Designing a nanobody against a nitrate/nitrite sensing protein

The target is a nitrate/nitrite sensing protein domain-containing protein from Bacteroidota: MEVHHHAHTARKKWTHYFWEFLMLFLAVSLGFFAENTREGMLHKKEVKTQMNSMLSDLQSDIILFDSVTDRNSYGAQMADSLIELLHSDINNTTEIYFAARTVTANLGYYYANSKSFDQLKSAGMLRYIKNKELLDSIGAYYVSFQWLSNQIDLLRFKMDEIHKGNTRLFDSYIFQQMISTRIIGTASLGGQRTTINKPAVNPDLLSTDKKDINTVSLNYHYYSSTIKFYIRMGNTLKYRAKSLIELIKKEYSFD

The starting nanobody, numbered sequentially along its chain: QVQLQESGGGLVQAGGSLRLSCAASGNIISGDDVGWYRQAPGKEREFVAGILRFGGKKYADSVKGRFTISRDNAKNTVYLQMNSLKPEDTAVYYCAVWVVDFGPSPEEYRYWGQGTQVTVSS

Modelled complex:
């Protein structure tokens, strides 16, 4: 009867240490798994929060784009009107002054509010957007404003040519009299709205020389062509913003 | 201070028409972007129609072809002509003026009217 106790005691000691090790290993493994799951849920929640903010940013962008397009379309219309007046009705100097001054006061630029995008990017959260179409569309939308800087520079150059050419035809004091300015919002950093009024009397042009008229007419023609292309770029940005809104609502179940 | 006054609301049968008016003190309406919004009971305020400073017009998809926005600068008034009205058009209709500052960081400013009730019975 003496042989049986050694085997039973040795096996019990070894299995006891094995179970203690296994329980410790399991506890550590479950702790690691629980922490990884918790971090994944936090990232999903943060991404969804920033997507909701991006919806608001995109909706605000569309309001801006519509207002900029409205202003730029009016400027283009007035540039085309000036060209026609200079060619066919040079004595209508009230409308000539009004069209010329209106173009110089009505140039707007397209901007995106990238606040939510910048937050996602700086926090390294873009990698948690699993829908590749959505991720690519977000990048394409906000990166496209880098390409606008060349077009903005060209518009500024064309406007500078307009300003220089206008010295040939337009009395600066009359231009000054045509301006009304209203304070908007807080008026900090130049929150002002300029309205252009027709001159009260039929003013004289400084020159009716064909070369001076042609210089001004060409400057407005090139500006009109440039701003019309810029408007088409703005329309593209608006449709991308709308498409993004739809993709975000679908992916994150916003209504 | 800007004050907006809506008028022209009321009770109308489905398929009927109403014309809402929004009048403001000063030149705010003639020099600014103007919009109509509506809020049904228990719902968020939603955009209906807008007329921009230089004449651009916008409509919500739910009202396109039925509603027409217009502006009379001489009267400093914006109108919303609502035709082919449906029971789902029932809401308080608000006039709003918004201003976009074209700088490095655009800011939106809005002034709201008190609202006018539109009720469409079936």

All structures and binding effects here are computed estimates that would need confirming in the lab.

What happens when the binder's CDR3 takes Phe102 to Tyr and Pro106 to Leu? Predicted affinity is lower. Tyr102 adds a hydrogen bond to the target's Ser67, but Leu106 only grazes the target's Leu64, where proline packed. That loss may outweigh the new bond, so the starting design remains the incumbent.

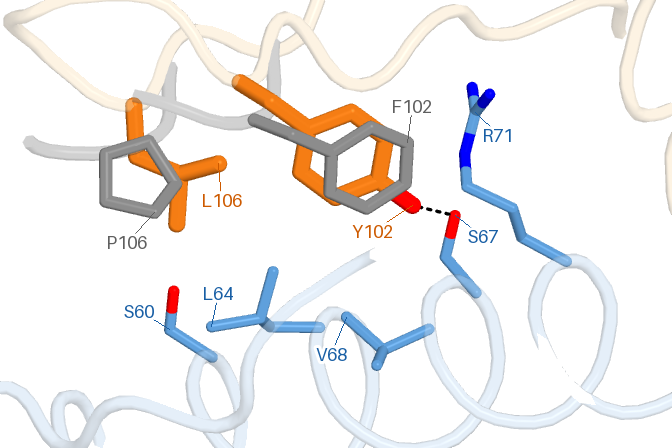
Phe102 to Tyr and Pro106 to Leu near target Leu64, Ser67 and Val68, with old side chains gray, new ones orange and target residues blue. These views use one predicted model apiece and draw its polar contacts as dashes; the text goes by what most predictions agree on, which may be fewer bonds.

How about Leu52 to Glu and Phe54 to Tyr in CDR2, with Phe102 to Leu? This step is predicted to bind much more weakly, with no reliable placement. Leu52 lay against the target's helical Asp66 and Asp70, which would probably repel a glutamate.

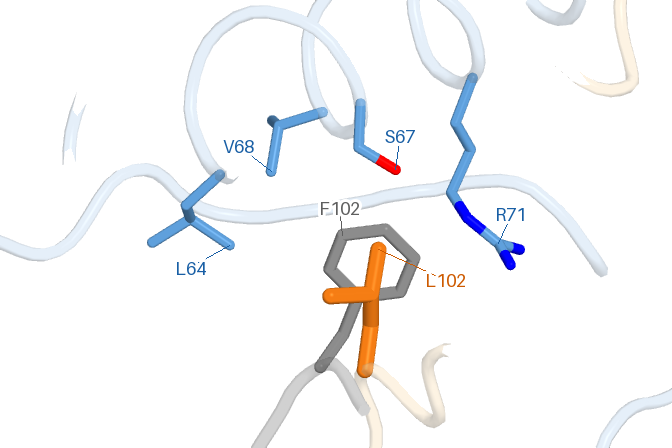
Phe102 to Leu, laid onto the earlier pose, near target Ser67 and Val68.

What do Arg53 to Gln and Gly55 to Tyr in CDR2 do alongside Arg110 to Glu in CDR3? The variant comes out behind in the prediction. It docks differently: Arg53's contacts with target Asp70, Arg193 and Thr194 give way to hydrogen bonds from Gln53 to target Asn235 and from Tyr55 to target Lys228.

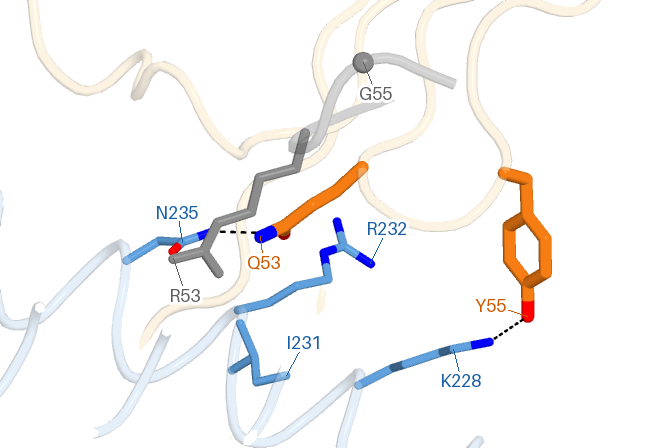
Arg53 to Gln and Gly55 to Tyr near target Lys228 and Asn235, with the old binder laid onto the new pose.

And Arg53 to Tyr, with Gly103 to Glu and Arg110 to Gly in CDR3? The modelled interaction gets far weaker, and the pose is uncertain. The two CDR3 residues had only skimmed the target, while Arg53 hydrogen-bonded to the backbone of target Thr194, a reach tyrosine may not reproduce.

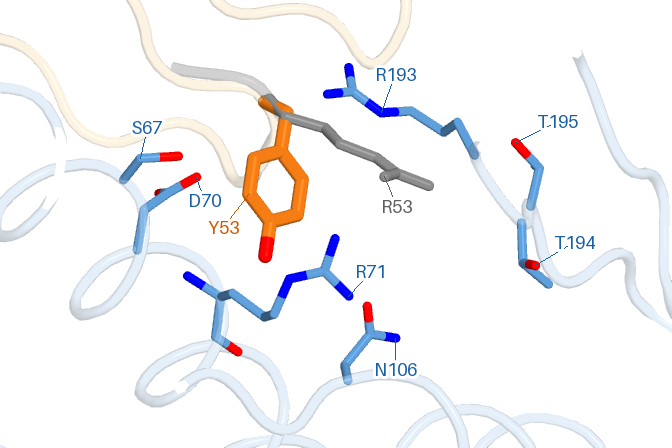
Arg53 to Tyr, laid onto the earlier pose, near target Asp70, Arg193 and Thr194.

Where do Gly31 to Arg in CDR1, Gly55 to Ala, and Tyr109 to Arg in CDR3 lead? They are predicted to destabilize the complex severely, leaving no dependable pose. Gly31's backbone bonded to target Arg193, and an arginine here would plausibly be repelled by that residue and nearby Arg182.

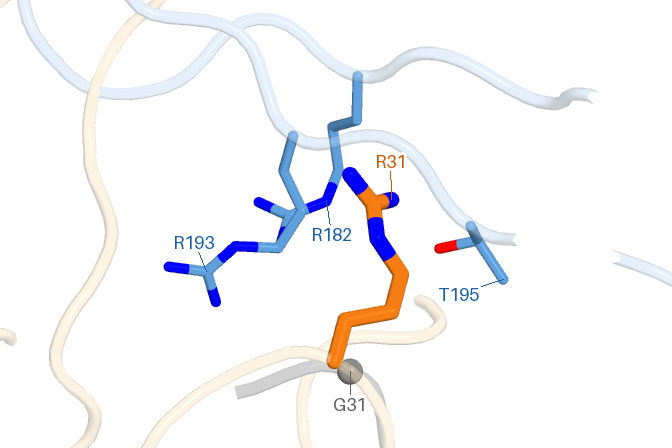
Gly31 to Arg, laid onto the earlier pose, near target Arg182 and Arg193.

What of Leu52 to Lys, with Asp101 to Ser and Arg110 to Trp in CDR3? Predicted affinity is much lower, and the binder finds no settled position. Lysine might seem to suit the target's aspartates, but leucine's compact packing may matter more than charge. The two CDR3 residues had made only slight contact.

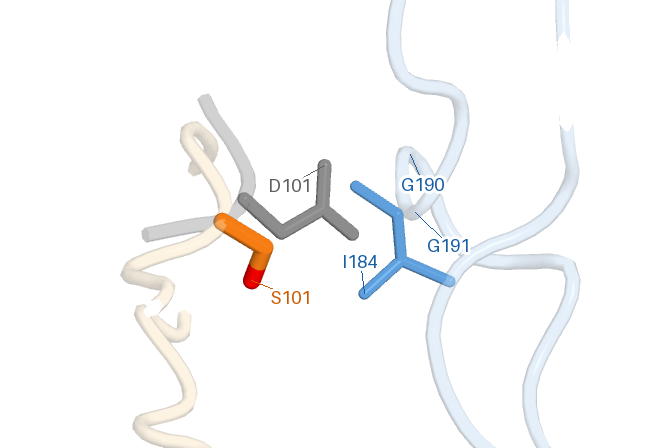
Asp101 to Ser near target Ile184, Gly190 and Gly191.

How does Leu52 to Lys fare with Phe54 to Leu and Phe102 to Met? It comes out far behind in the prediction, again without a trustworthy pose. Phe54 rested against target Asp70, Arg71, Tyr74 and Asn106, a broad surface that leucine probably covers less well than a ring.

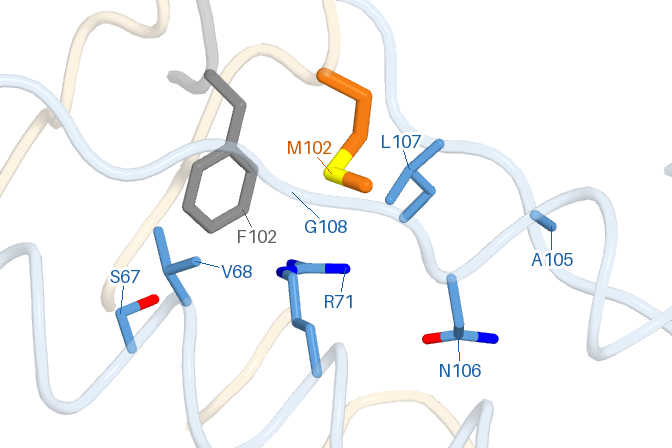
Phe102 to Met near target Ser67, Val68 and Arg71.

What follows from Asp32 to Asn in CDR1, Arg53 to Gly, and Glu108 to Asn in CDR3? The binder is predicted to bind more weakly, and its placement is doubtful. Asp32 formed salt bridges with target Arg182 and Arg193, which neutral asparagine cannot do, and glycine removes the side chain that packed on Arg193.

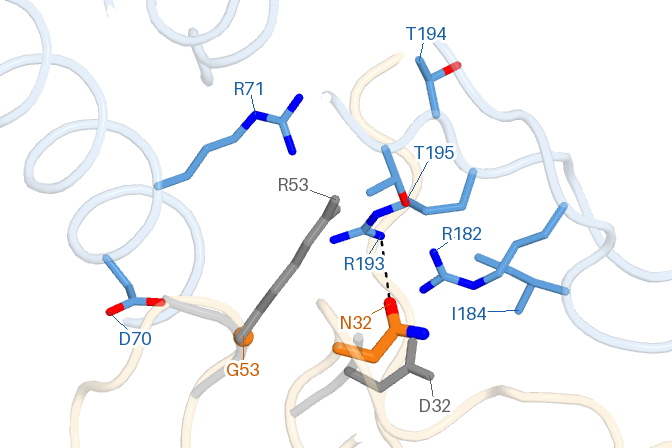
Arg53 to Gly and Asp32 to Asn near target Asp70, Arg182 and Arg193.

What about Gly31 to Glu, Phe54 to Ser and Gly55 to Val? The modelled interaction gets much weaker, with no clear pose. Serine gives up Phe54's ring, and valine may strain CDR2 where a flexible glycine passed close to target Asp70.

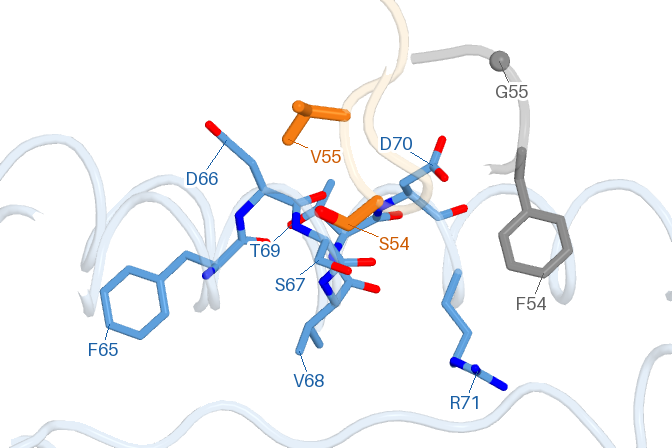
Phe54 to Ser and Gly55 to Val, laid onto the earlier pose, near target Asp70 and Arg71.

What if Asp33 to Thr in CDR1 accompanies Arg53 to Tyr? The pair is predicted to destabilize the complex greatly, and no pose is convincing. Both remove like-charge pairings, binder Asp33 near target Asp70 and binder Arg53 near target Arg71 and Arg193, so charge alone does not explain the result. Tyrosine may simply fit poorly.

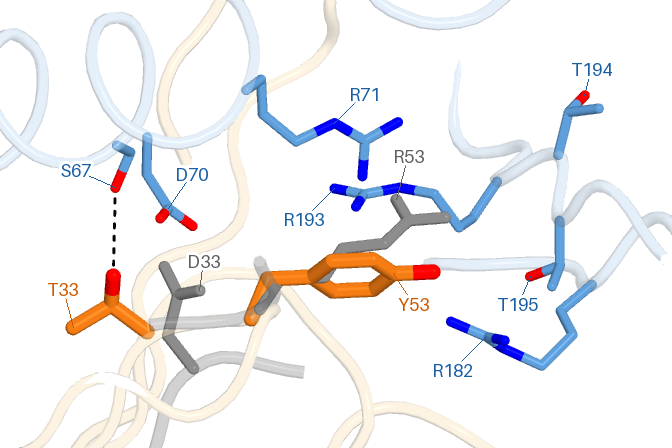
Arg53 to Tyr and Asp33 to Thr near target Asp70, Arg71 and Arg193.

What comes of Gly31 to Asp, with Pro104 to Gly in CDR3? Predicted affinity is higher, and this becomes the incumbent. Asp31 keeps the backbone bond to target Arg193 and adds a hydrogen bond to target Thr195, placing an acid beside an arginine-rich patch. Gly104 brushes target Tyr111, where proline had no lasting contact, so either substitution could contribute.

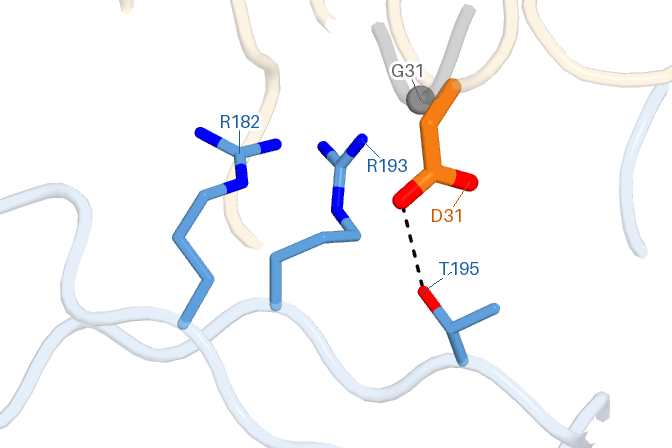
Gly31 to Asp near target Arg182, Arg193 and Thr195.

From there, what do Gly56 to Asn in CDR2, Asp101 to Ile and Gly104 to Leu do? The modelled interaction is about as strong as before, so the incumbent stays. Asn56 keeps the backbone bond to target Asp70 and packs against it, Ile101 meets target Gly190, and Leu104 loses touch. The added packing brings no clear predicted benefit.

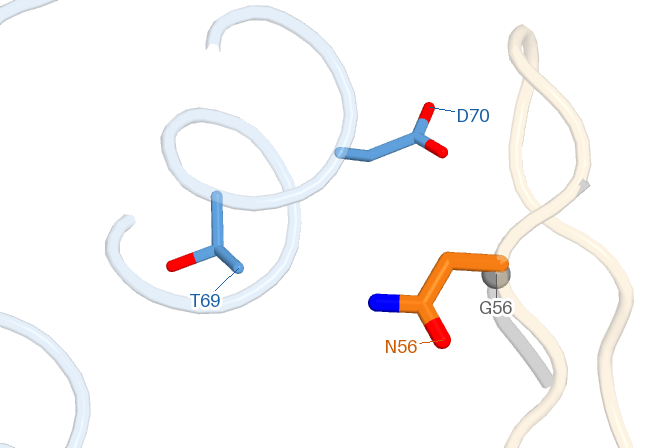
Gly56 to Asn near target Thr69 and Asp70.

How does Arg53 to Gln do with Lys57 to Ile in CDR2 and Arg110 to Tyr? This step is predicted to bind more tightly and is carried forward. Gln53 keeps the backbone bond to target Asp70 without putting positive charge near target Arg71 and Arg193. The pose shifts, and binder Asp31 engages target Arg182. Ile57 makes no regular contact, and Tyr110 grazes target Ile63 and Leu64. Relief of repulsion is plausible, but Gln53 was also in an earlier losing variant, so its partners seem to matter.

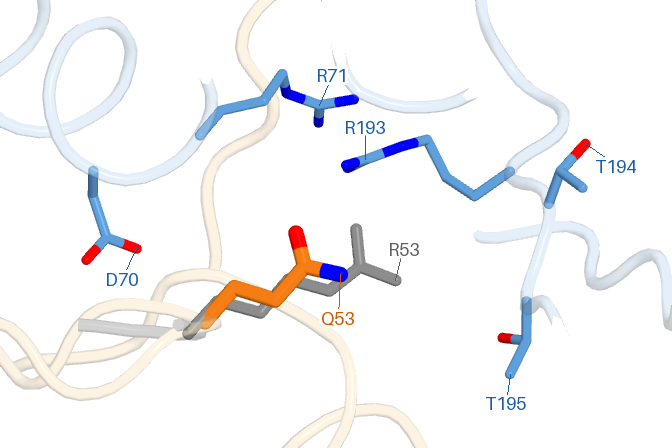
Arg53 to Gln near target Asp70, Arg71 and Arg193.

What is the effect of Gly55 to Asp, Gly56 to Asp and Gly103 to Trp? Predicted affinity is far lower, with no credible pose. Both CDR2 glycines sat by target Asp70, which likely repels the new acids. Gly103 had no persistent contact, so tryptophan's role is unclear.

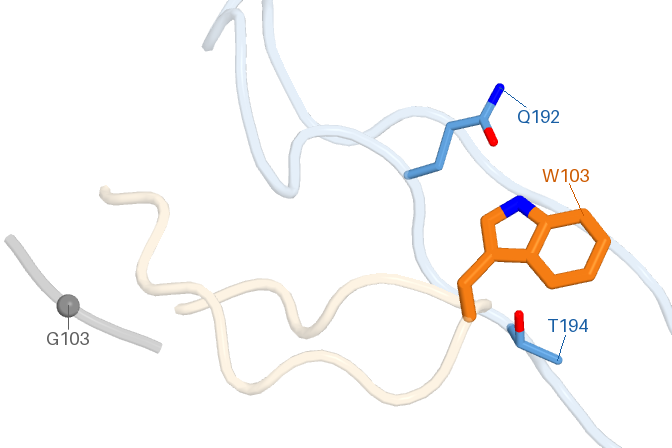
Gly103 to Trp, laid onto the earlier pose, near target Gln192 and Thr194.

And Asp31 to Phe and Phe54 to Tyr, with Val99 to Gly in CDR3? The variant comes out about level in the prediction and is not kept. Phe31 packs on target Arg182 but gives up aspartate's salt bridge to it. Tyr54 retains the ring's contacts and adds a hydrogen bond to target Asn106, while Gly99 loses valine's packing on target Ile184 and Arg193. Gains and losses may cancel.

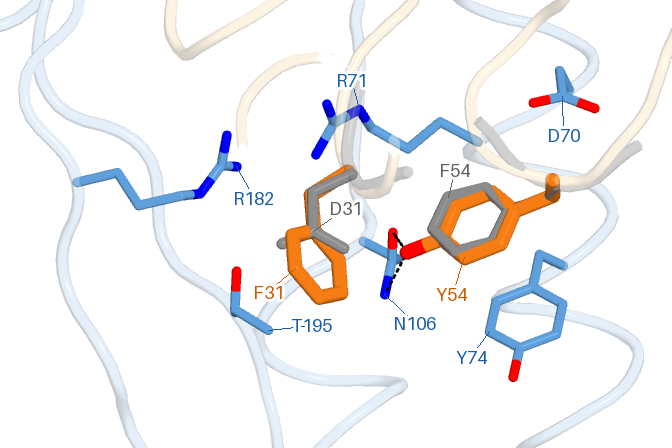
Phe54 to Tyr and Asp31 to Phe near target Tyr74, Asn106 and Arg182.

What do Gly56 to Pro, Phe102 to Tyr and the binder's CDR3 substitution Tyr111 to Leu produce? They are predicted to stabilize the complex, giving a new incumbent. Pro56 trades a backbone bond to target Asp70 for packing and may stiffen CDR2. Tyr102 packs on the target's Tyr111, where Phe102 by now had no stable contact, and Leu111 stays on target Ile184. Binder Gln53 also gains a hydrogen bond to target Arg193. No single substitution can claim the credit.

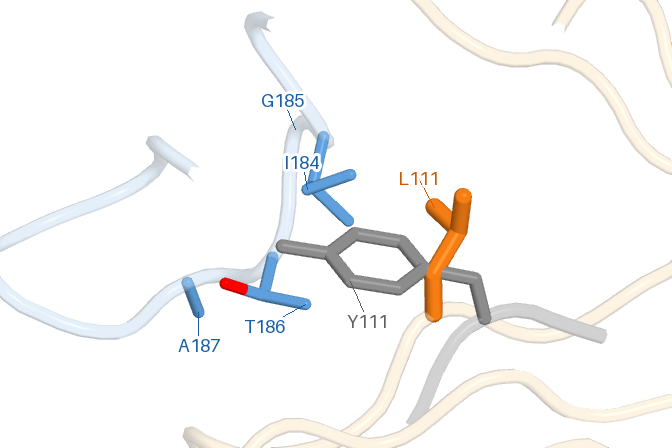
Binder Tyr111 to Leu near target Ile184 and Gly185.

That design is the best overall, with a confidently modelled interface and predicted affinity far higher than at the start: QVQLQESGGGLVQAGGSLRLSCAASGNIISDDDVGWYRQAPGKEREFVAGILQFGPIKYADSVKGRFTISRDNAKNTVYLQMNSLKPEDTAVYYCAVWVVDYGGSPEEYYLWGQGTQVTVSS

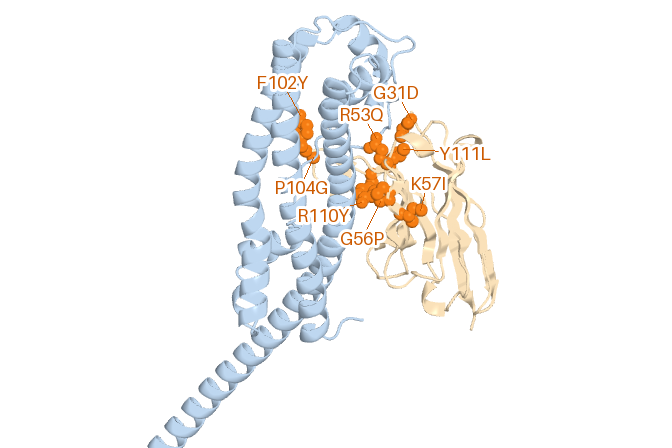
The final complex, with the target pale blue, the binder pale orange and side chains that differ from the start as orange spheres.

For the target's Arg182 and Arg193, the predictions favor short acids at binder positions 31 and 32 and a neutral, polar glutamine at 53. Along the helix bearing target Asp66, Asp70 and Tyr74, they favor leucine at binder position 52, an aromatic ring at 54 and glycine at 55, with proline accepted at 56. The target's Ile63, Leu64, Val68 and Ile184 suit nonpolar CDR3 side chains, including Trp98, Val100, Pro106, Tyr110 and Leu111, while binder Glu107 pairs with target Lys115.

The predictions disfavor variants with a charge at binder position 52, tyrosine at 53, no ring at 54, arginine at 31, acids facing target Asp70 from CDR2, or either Gly55 or Gly103 replaced. Every step combined substitutions, so these preferences are inferences from patterns.